Designing a minibinder against a Calliphoridae arrestin-like protein

The target was the arrestin-like N-terminal domain-containing protein from Calliphoridae.

Target sequence: MTSGSSNTDILDLKYDIVRLGRGKYGFGGFMDFKVDFYDDVKIGGTIERSKYRAGPYSMFPMSIQNESFSSVMSKYYKHILQPVLEKCCDNAPIVKDKFEAPLTKRYVSLNNCALTTDNLPNVIMEGYYRLRLTFSGPLNAYVETLSFVETKIF

Starting binder sequence: MSKAALLAAPPALFEVYQAIAYVKDDDDEIDIKIEIEEDDDDEVTVKITVRSKNGKVVKIKSRTKFEMNGKGN

All structures, and every gain, loss or lack of change in binding, were computed rather than measured.

The first step combined Leu6Gln, Ile32Pro and Ser62Lys, and our model estimated that these swaps greatly diminished binding compared with the reference, meaning the best design so far. Binder Leu6 had rested against target Asn7 and Leu13, Ile32 against target Tyr25, and Ser62 had hydrogen-bonded to target Ser147. The variant could not be placed reliably on the target. Proline may have disrupted its strand, or lysine crowded the interface, but the effects were not separated. The starting design remained the reference.

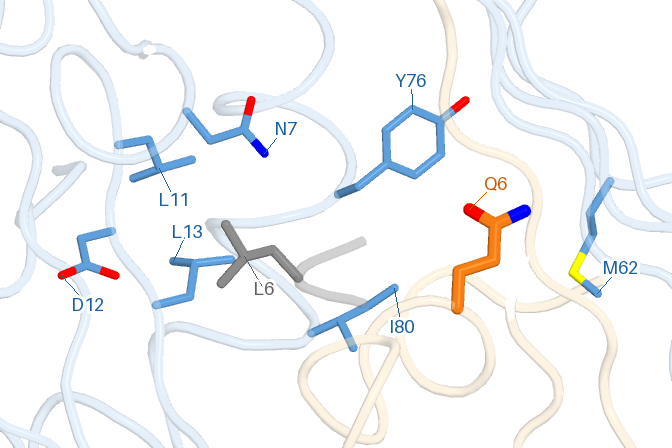
Leu6Gln overlaid on the earlier pose near target Asn7 and Leu13, with the old side chain gray, the new one orange and target residues blue. The close-ups each come from a single predicted structure, whose polar contacts are dashed; the discussion ignores those that don't recur across predictions.

The binder was next changed by Leu7Ile, Glu29Asp and Val57Glu, and predicted binding improved. In a binder loop, Asp29 formed a salt bridge with target Arg19, whereas Glu29 had lacked a steady partner. Ile7 kept the contact with target Val143, and Glu57 kept those with target Lys152 and Phe154. The new charge pair was a plausible source of the gain, though it was not tested alone and the binder's helix lost some packing. This variant became the reference.

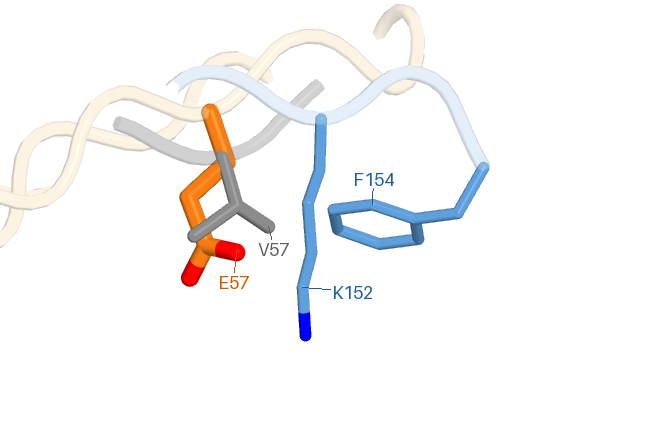
Val57Glu beside target Lys152 and Phe154.

Ala9Gln and Ile20Leu, applied to this binder, yielded tighter predicted binding. Both sat in the helix. Ala9 had only leaned on target Tyr15, while Gln9 packed against target Leu13 and Tyr15, hydrogen-bonded to the backbone of the former, and bonded through its own backbone to the latter. Leu20 kept its contact with target Tyr25 and also reached target Leu115. Either the longer polar side chain or the differently branched hydrophobic one could have helped, and both were carried forward.

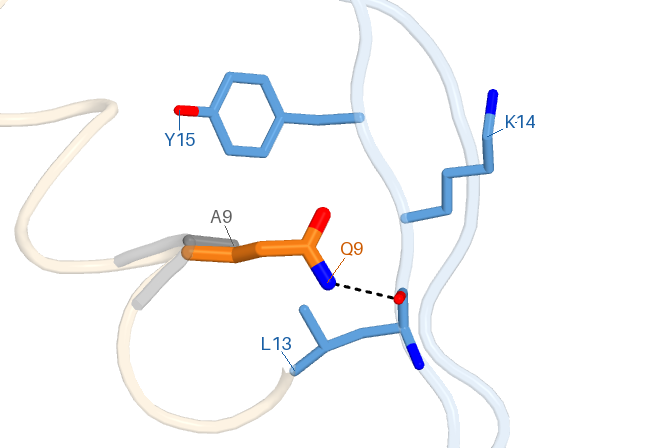
Ala9Gln beside target Leu13, Lys14 and Tyr15.

Modelled binding after Ser62His and Thr64Asn was far weaker, and the swaps were dropped. Both positions lay on the binder's third strand, which paired backbone to backbone with a target strand. Their small hydroxyl side chains had hydrogen-bonded to target Ser147 and Thr145, respectively. No dependable complex emerged for the variant, perhaps because the replacements did not fit this closely matched stretch.

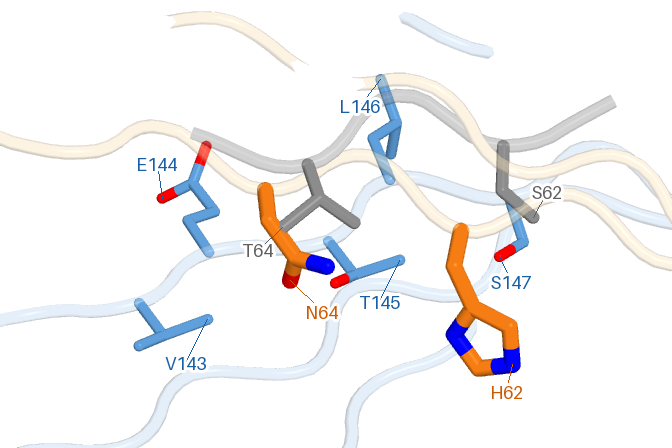
Ser62His and Thr64Asn overlaid on the earlier pose, along target Val143 to Ser147.

The form carrying Gln9Ile and Gly72Tyr was predicted to grip the target less tightly and was set aside. Ile9 still touched target Tyr15 but lost the packing and hydrogen bond with target Leu13. Near the binder's end, position 72 had no lasting contact before or after. The loss therefore probably arose at position 9, where isoleucine had no side-chain amide to offer the target backbone.

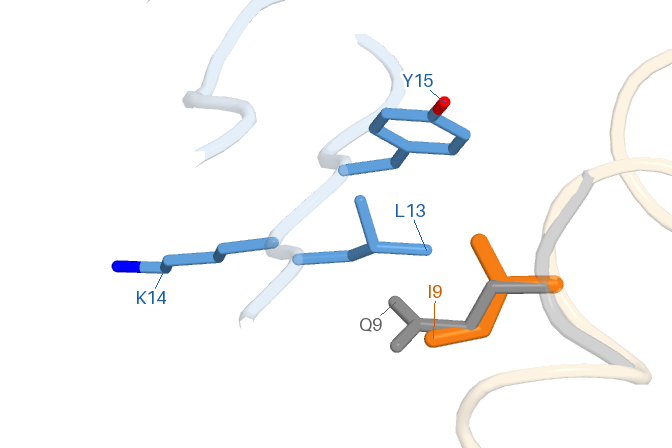
Gln9Ile beside target Leu13, Lys14 and Tyr15.

Our model estimated that Ile7Arg, Ile30Val and Arg51Ala together reduced binding, so the reference stood. Arg7 gave up the hydrophobic contact with target Val143 and only grazed target Thr8, Asp12 and Leu13. Nearby, binder Leu6 and Gln9 lost their hold on target Leu13. On the binder's second strand, Ala51 no longer reached target Phe154, while Val30 preserved the loop's contacts with target Tyr25. Positions 7 and 51 seemed the likelier causes.

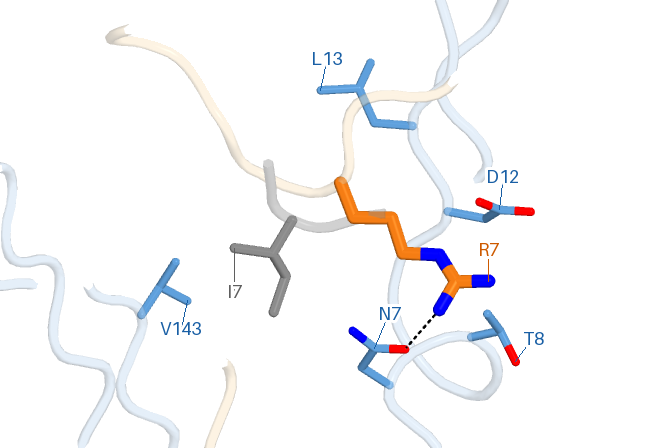
Ile7Arg among target Thr8, Asp12, Leu13 and Val143.

Another step changed the binder by Ile30Val and Asn69Leu, with essentially no net effect on computed binding. Val30 again behaved like isoleucine against target Tyr25. Leu69, on the third strand, retained the backbone bond to target Asn140 and added packing against that residue and target Ala141 and Tyr142. The added contact brought no evident benefit, and neither swap was kept.

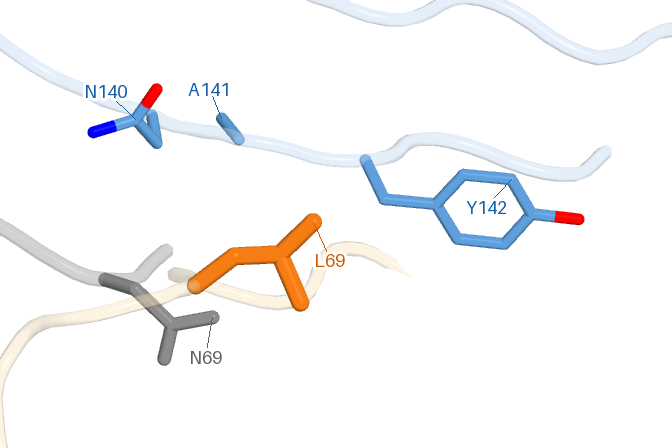
Asn69Leu beside target Asn140, Ala141 and Tyr142.

Tyr22Lys and Gly55Ser, applied to the reference, yielded a much looser binder in the prediction and were discarded. The ring of Tyr22 in the helix had lain against target Val123, Ile124 and Thr151, whereas lysine merely brushed target Asn122. The binder shifted, and other helix contacts with target Leu13 and Thr117 disappeared. Ser55 kept the backbone bond to target Phe154 and added packing there, so removing the ring from a largely nonpolar patch was the more likely explanation.

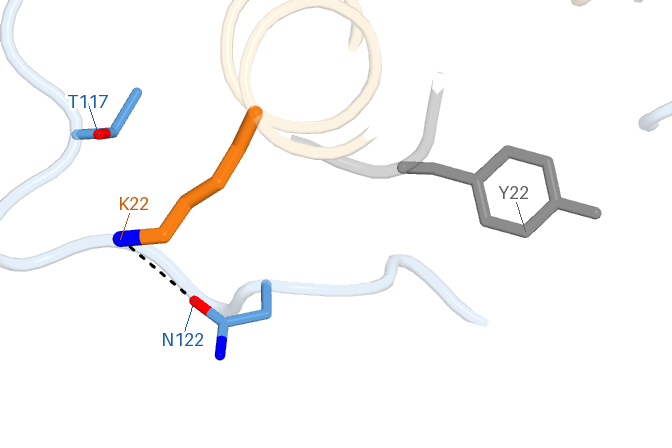
Tyr22Lys near target Thr117 and Asn122, with the old binder overlaid on the new pose.

Predicted binding after Ser62Thr and Lys65Tyr was weaker, leaving the reference unchanged. Thr62 still touched target Ser147 but no longer hydrogen-bonded to it, suggesting that a hydroxyl needed the proper geometry here. Tyr65 maintained the backbone pairing with target Glu144 and gained contact with target Tyr142. Elsewhere, binder Gln9 let go of target Leu13, and Lys59 stopped packing against target Glu150. Neither swap could be blamed alone.

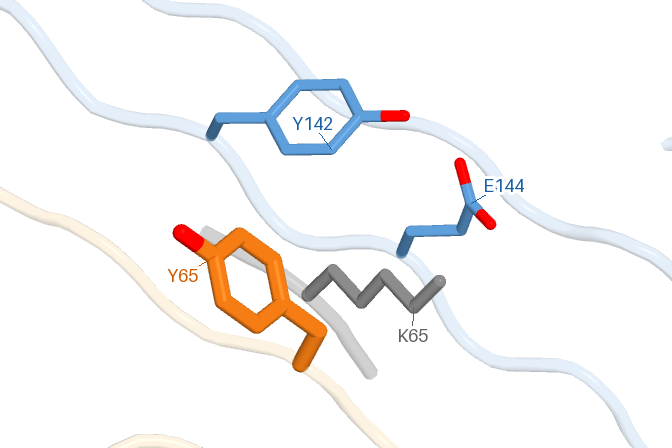
Lys65Tyr beside target Tyr142 and Glu144.

The form with Gly55Phe and Glu57Pro gripped the target far less tightly in the model and was not retained. Gly55 and Glu57 had made backbone hydrogen bonds to target Phe154 and Lys152 at one end of the paired strands. The variant's position on the target was uncertain. Proline lacks a backbone amide hydrogen and plausibly broke the pairing, although a bulky ring in place of glycine may also have strained it.

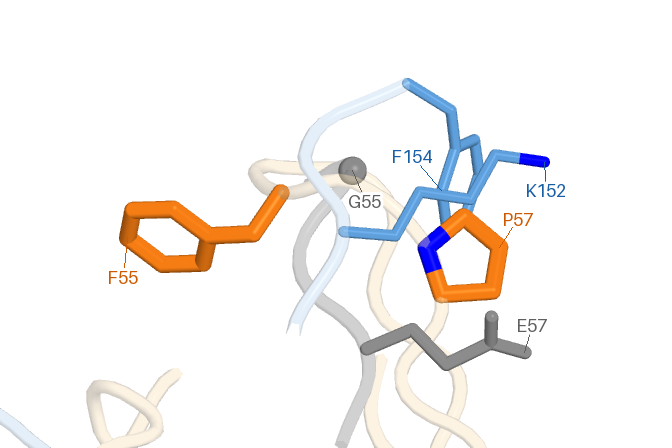
Glu57Pro and Gly55Phe overlaid on the earlier pose, beside target Lys152 and Phe154.

Our model estimated that Ala21Arg and Ile34Arg sharply diminished binding, and both were dropped. Ala21 in the helix had nestled against target Thr117 and Leu120, while Ile34 on the first strand had lightly touched target Tyr15 and Ile17. No trustworthy arrangement was found for the variant. Long, charged side chains may have been hard to accommodate at either nonpolar position.

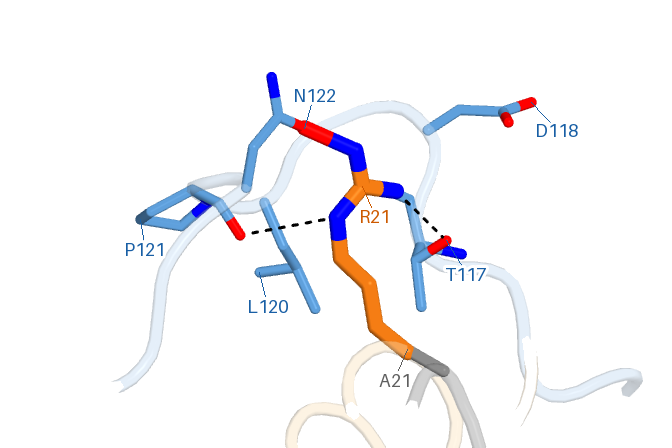
Ala21Arg near target Thr117, Asp118 and Leu120.

The binder was then changed by Pro10Leu and Glu67Lys, and what followed was an enhancement of predicted binding. Leu10 touched target Leu13 as proline had, and Lys67 kept the backbone bond to target Tyr142. Farther away, binder Lys24 gained hydrogen bonds to the backbone of target Thr117 and Leu120. The local contacts did not explain the gain, though removing proline may have steadied the helix, or the charge reversal may have helped. Both swaps entered the reference.

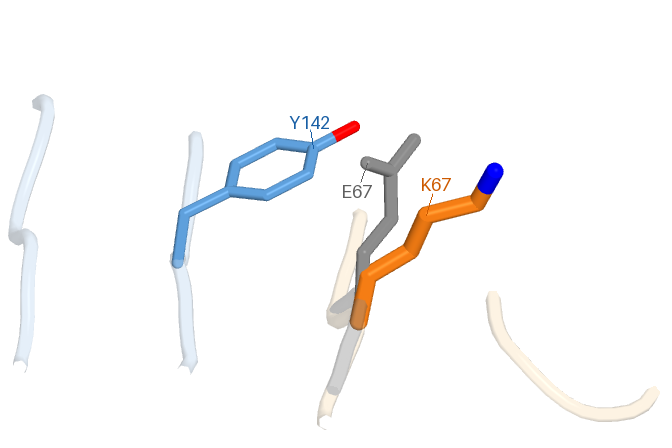
Glu67Lys beside target Tyr142.

Ile60Val and Phe66Met, applied to this new reference, yielded a binder predicted to be about equivalent, and were not adopted. Val60 still sat against target Val149. Met66 held on to target Val143 but lacked the ring's contacts with target Asn7 and Ala141, while binder Val58 picked up target Ile124. These third-strand positions appeared to tolerate somewhat smaller hydrophobic side chains.

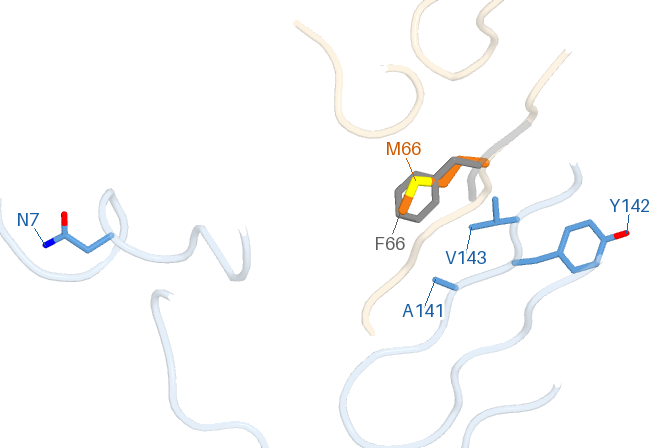
Phe66Met near target Asn7, Ala141 and Val143.

Computed binding after Ala12Asp, Asp27Asn and Asp29Tyr was much weaker, so the reference stayed. In the binder's loop, Asp27 and Asp29 had formed salt bridges with target Arg22 and Arg19, respectively, and helix residue Ala12 had skimmed target Tyr15. The variant had no reliable bound structure. Removing the loop's negative charges was a plausible cause, as was introducing a charge beside the target's aromatic ring.

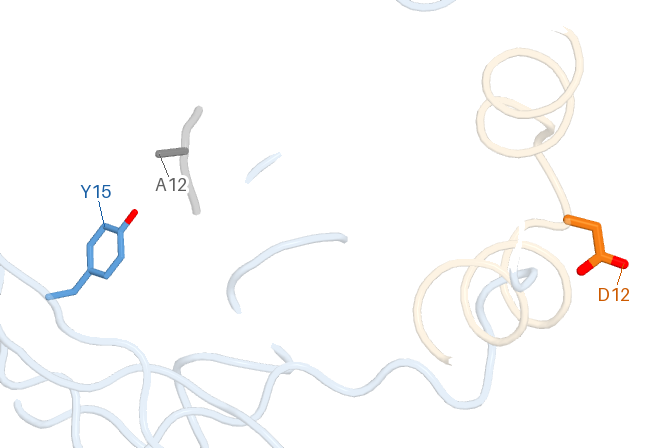
Ala12Asp overlaid on the earlier pose, beside target Tyr15.

The form bearing Ile7Leu, Tyr22Phe and Lys65Glu was expected to grip about as tightly as the reference, and did not replace it. Phe22 reproduced tyrosine's packing against target Val123, Ile124 and Thr151, suggesting that the ring mattered more than the hydroxyl. Leu7 made only glancing contact with target Val143. Glu65 kept its backbone bond to target Glu144 despite bringing like charges close together.

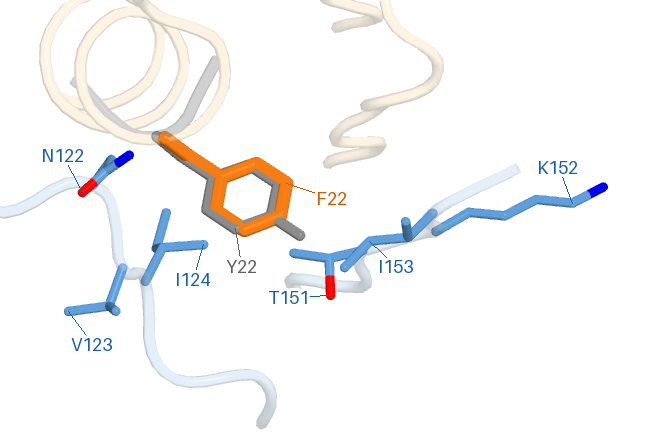
Tyr22Phe among target Val123, Ile124 and Thr151.

Our model estimated that Ala21Met, Arg51Lys and Glu57Tyr greatly reduced binding, and they were rejected. Met21 still touched target Thr117 and Leu120, but neighboring binder residues Tyr17, Leu20 and Lys24 lost contacts with that target loop, as though the larger side chain had wedged them away. Lys51 and Tyr57 both lacked the earlier packing against target Phe154, with Tyr57 lying along target Glu150 to Lys152 instead. Either region could have accounted for the drop.

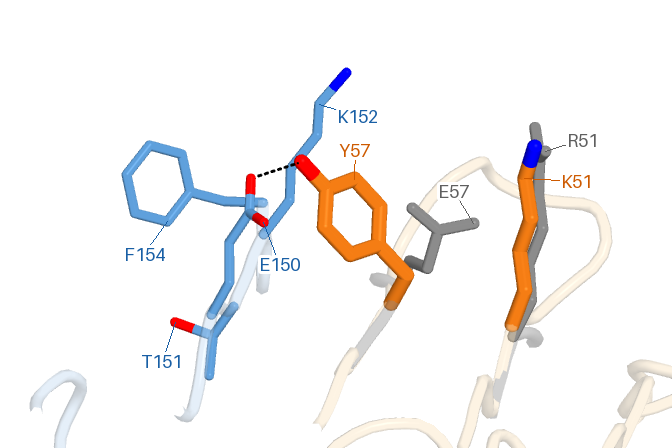
Glu57Tyr and Arg51Lys near target Glu150, Thr151, Lys152 and Phe154.

The binder was changed by Leu6Ile, Leu13Tyr and Arg63Lys, and the predicted result was impaired binding. Ile6 kept contact with target Leu13 but not Asp12. Binder Tyr13 retained target Phe27 and Leu115 and gained Ile17, but lost its contacts with target Tyr15, as did binder Gln9. Lys63 preserved the backbone bond to target Leu146 and avoided a close approach to the like charge of target Arg53. Disturbed helix packing may have outweighed that relief, and the swaps were not kept.

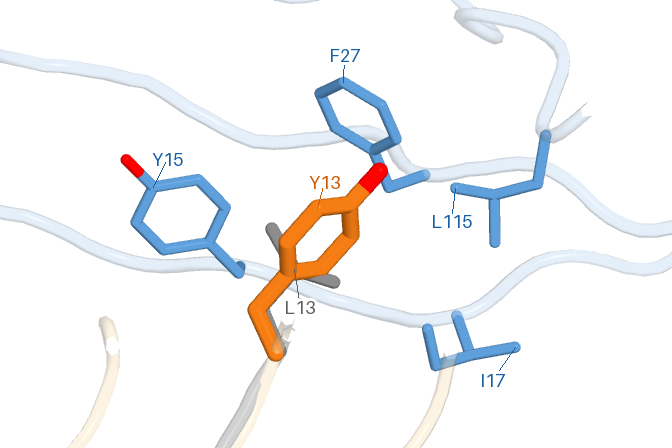
Binder swap Leu13Tyr among target Tyr15, Ile17, Phe27 and Leu115.

The best design overall carried Leu7Ile, Ala9Gln, Pro10Leu, Ile20Leu, Glu29Asp, Val57Glu and Glu67Lys. It was predicted to bind far better than the starting design, and its interface was modelled with confidence.

Final binder sequence: MSKAALIAQLPALFEVYQALAYVKDDDDDIDIKIEIEEDDDDEVTVKITVRSKNGKEVKIKSRTKFKMNGKGN

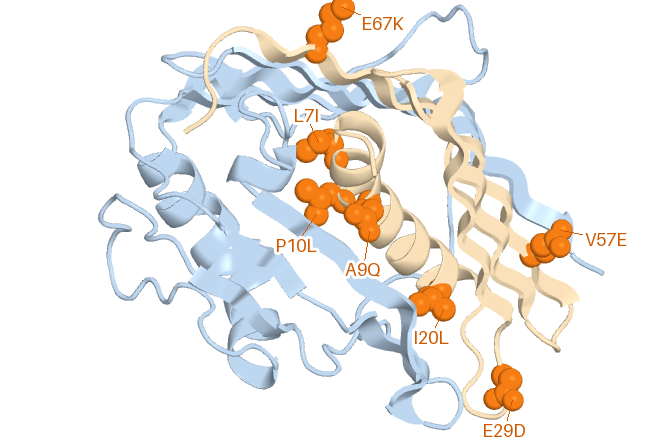
The whole final complex, with the target pale blue, the binder pale orange and side chains that differ from the start as orange spheres.

Overall, the predictions favored a binder whose strand from Gly55 to Asn69 paired with the target backbone from Phe154 back to Asn140. Along it, they favored Ser62 and Thr64 opposite target Ser147 and Thr145, hydrophobic side chains at binder positions 60 and 66, and packing by Arg51 and residue 57 against target Phe154. Every variant that replaced Ser62 or Arg51 fared worse, though each carried other swaps.

In the binder's helix, the predictions favored glutamine at position 9 to reach the target backbone, aliphatic side chains at 6, 7, 10, 13 and 20, a small residue at 21 and an aromatic ring at 22. Binder Tyr17 and Lys24, never varied, held the target loop around Thr117, while Asp27 and Asp29 matched target Arg22 and Arg19. As inferred from swaps made in combination, the things to avoid were proline in the binder's strands, bulk at 21 or 62, positive charge at 7 or 22, and loss of the acidic loop residues facing the target's arginines.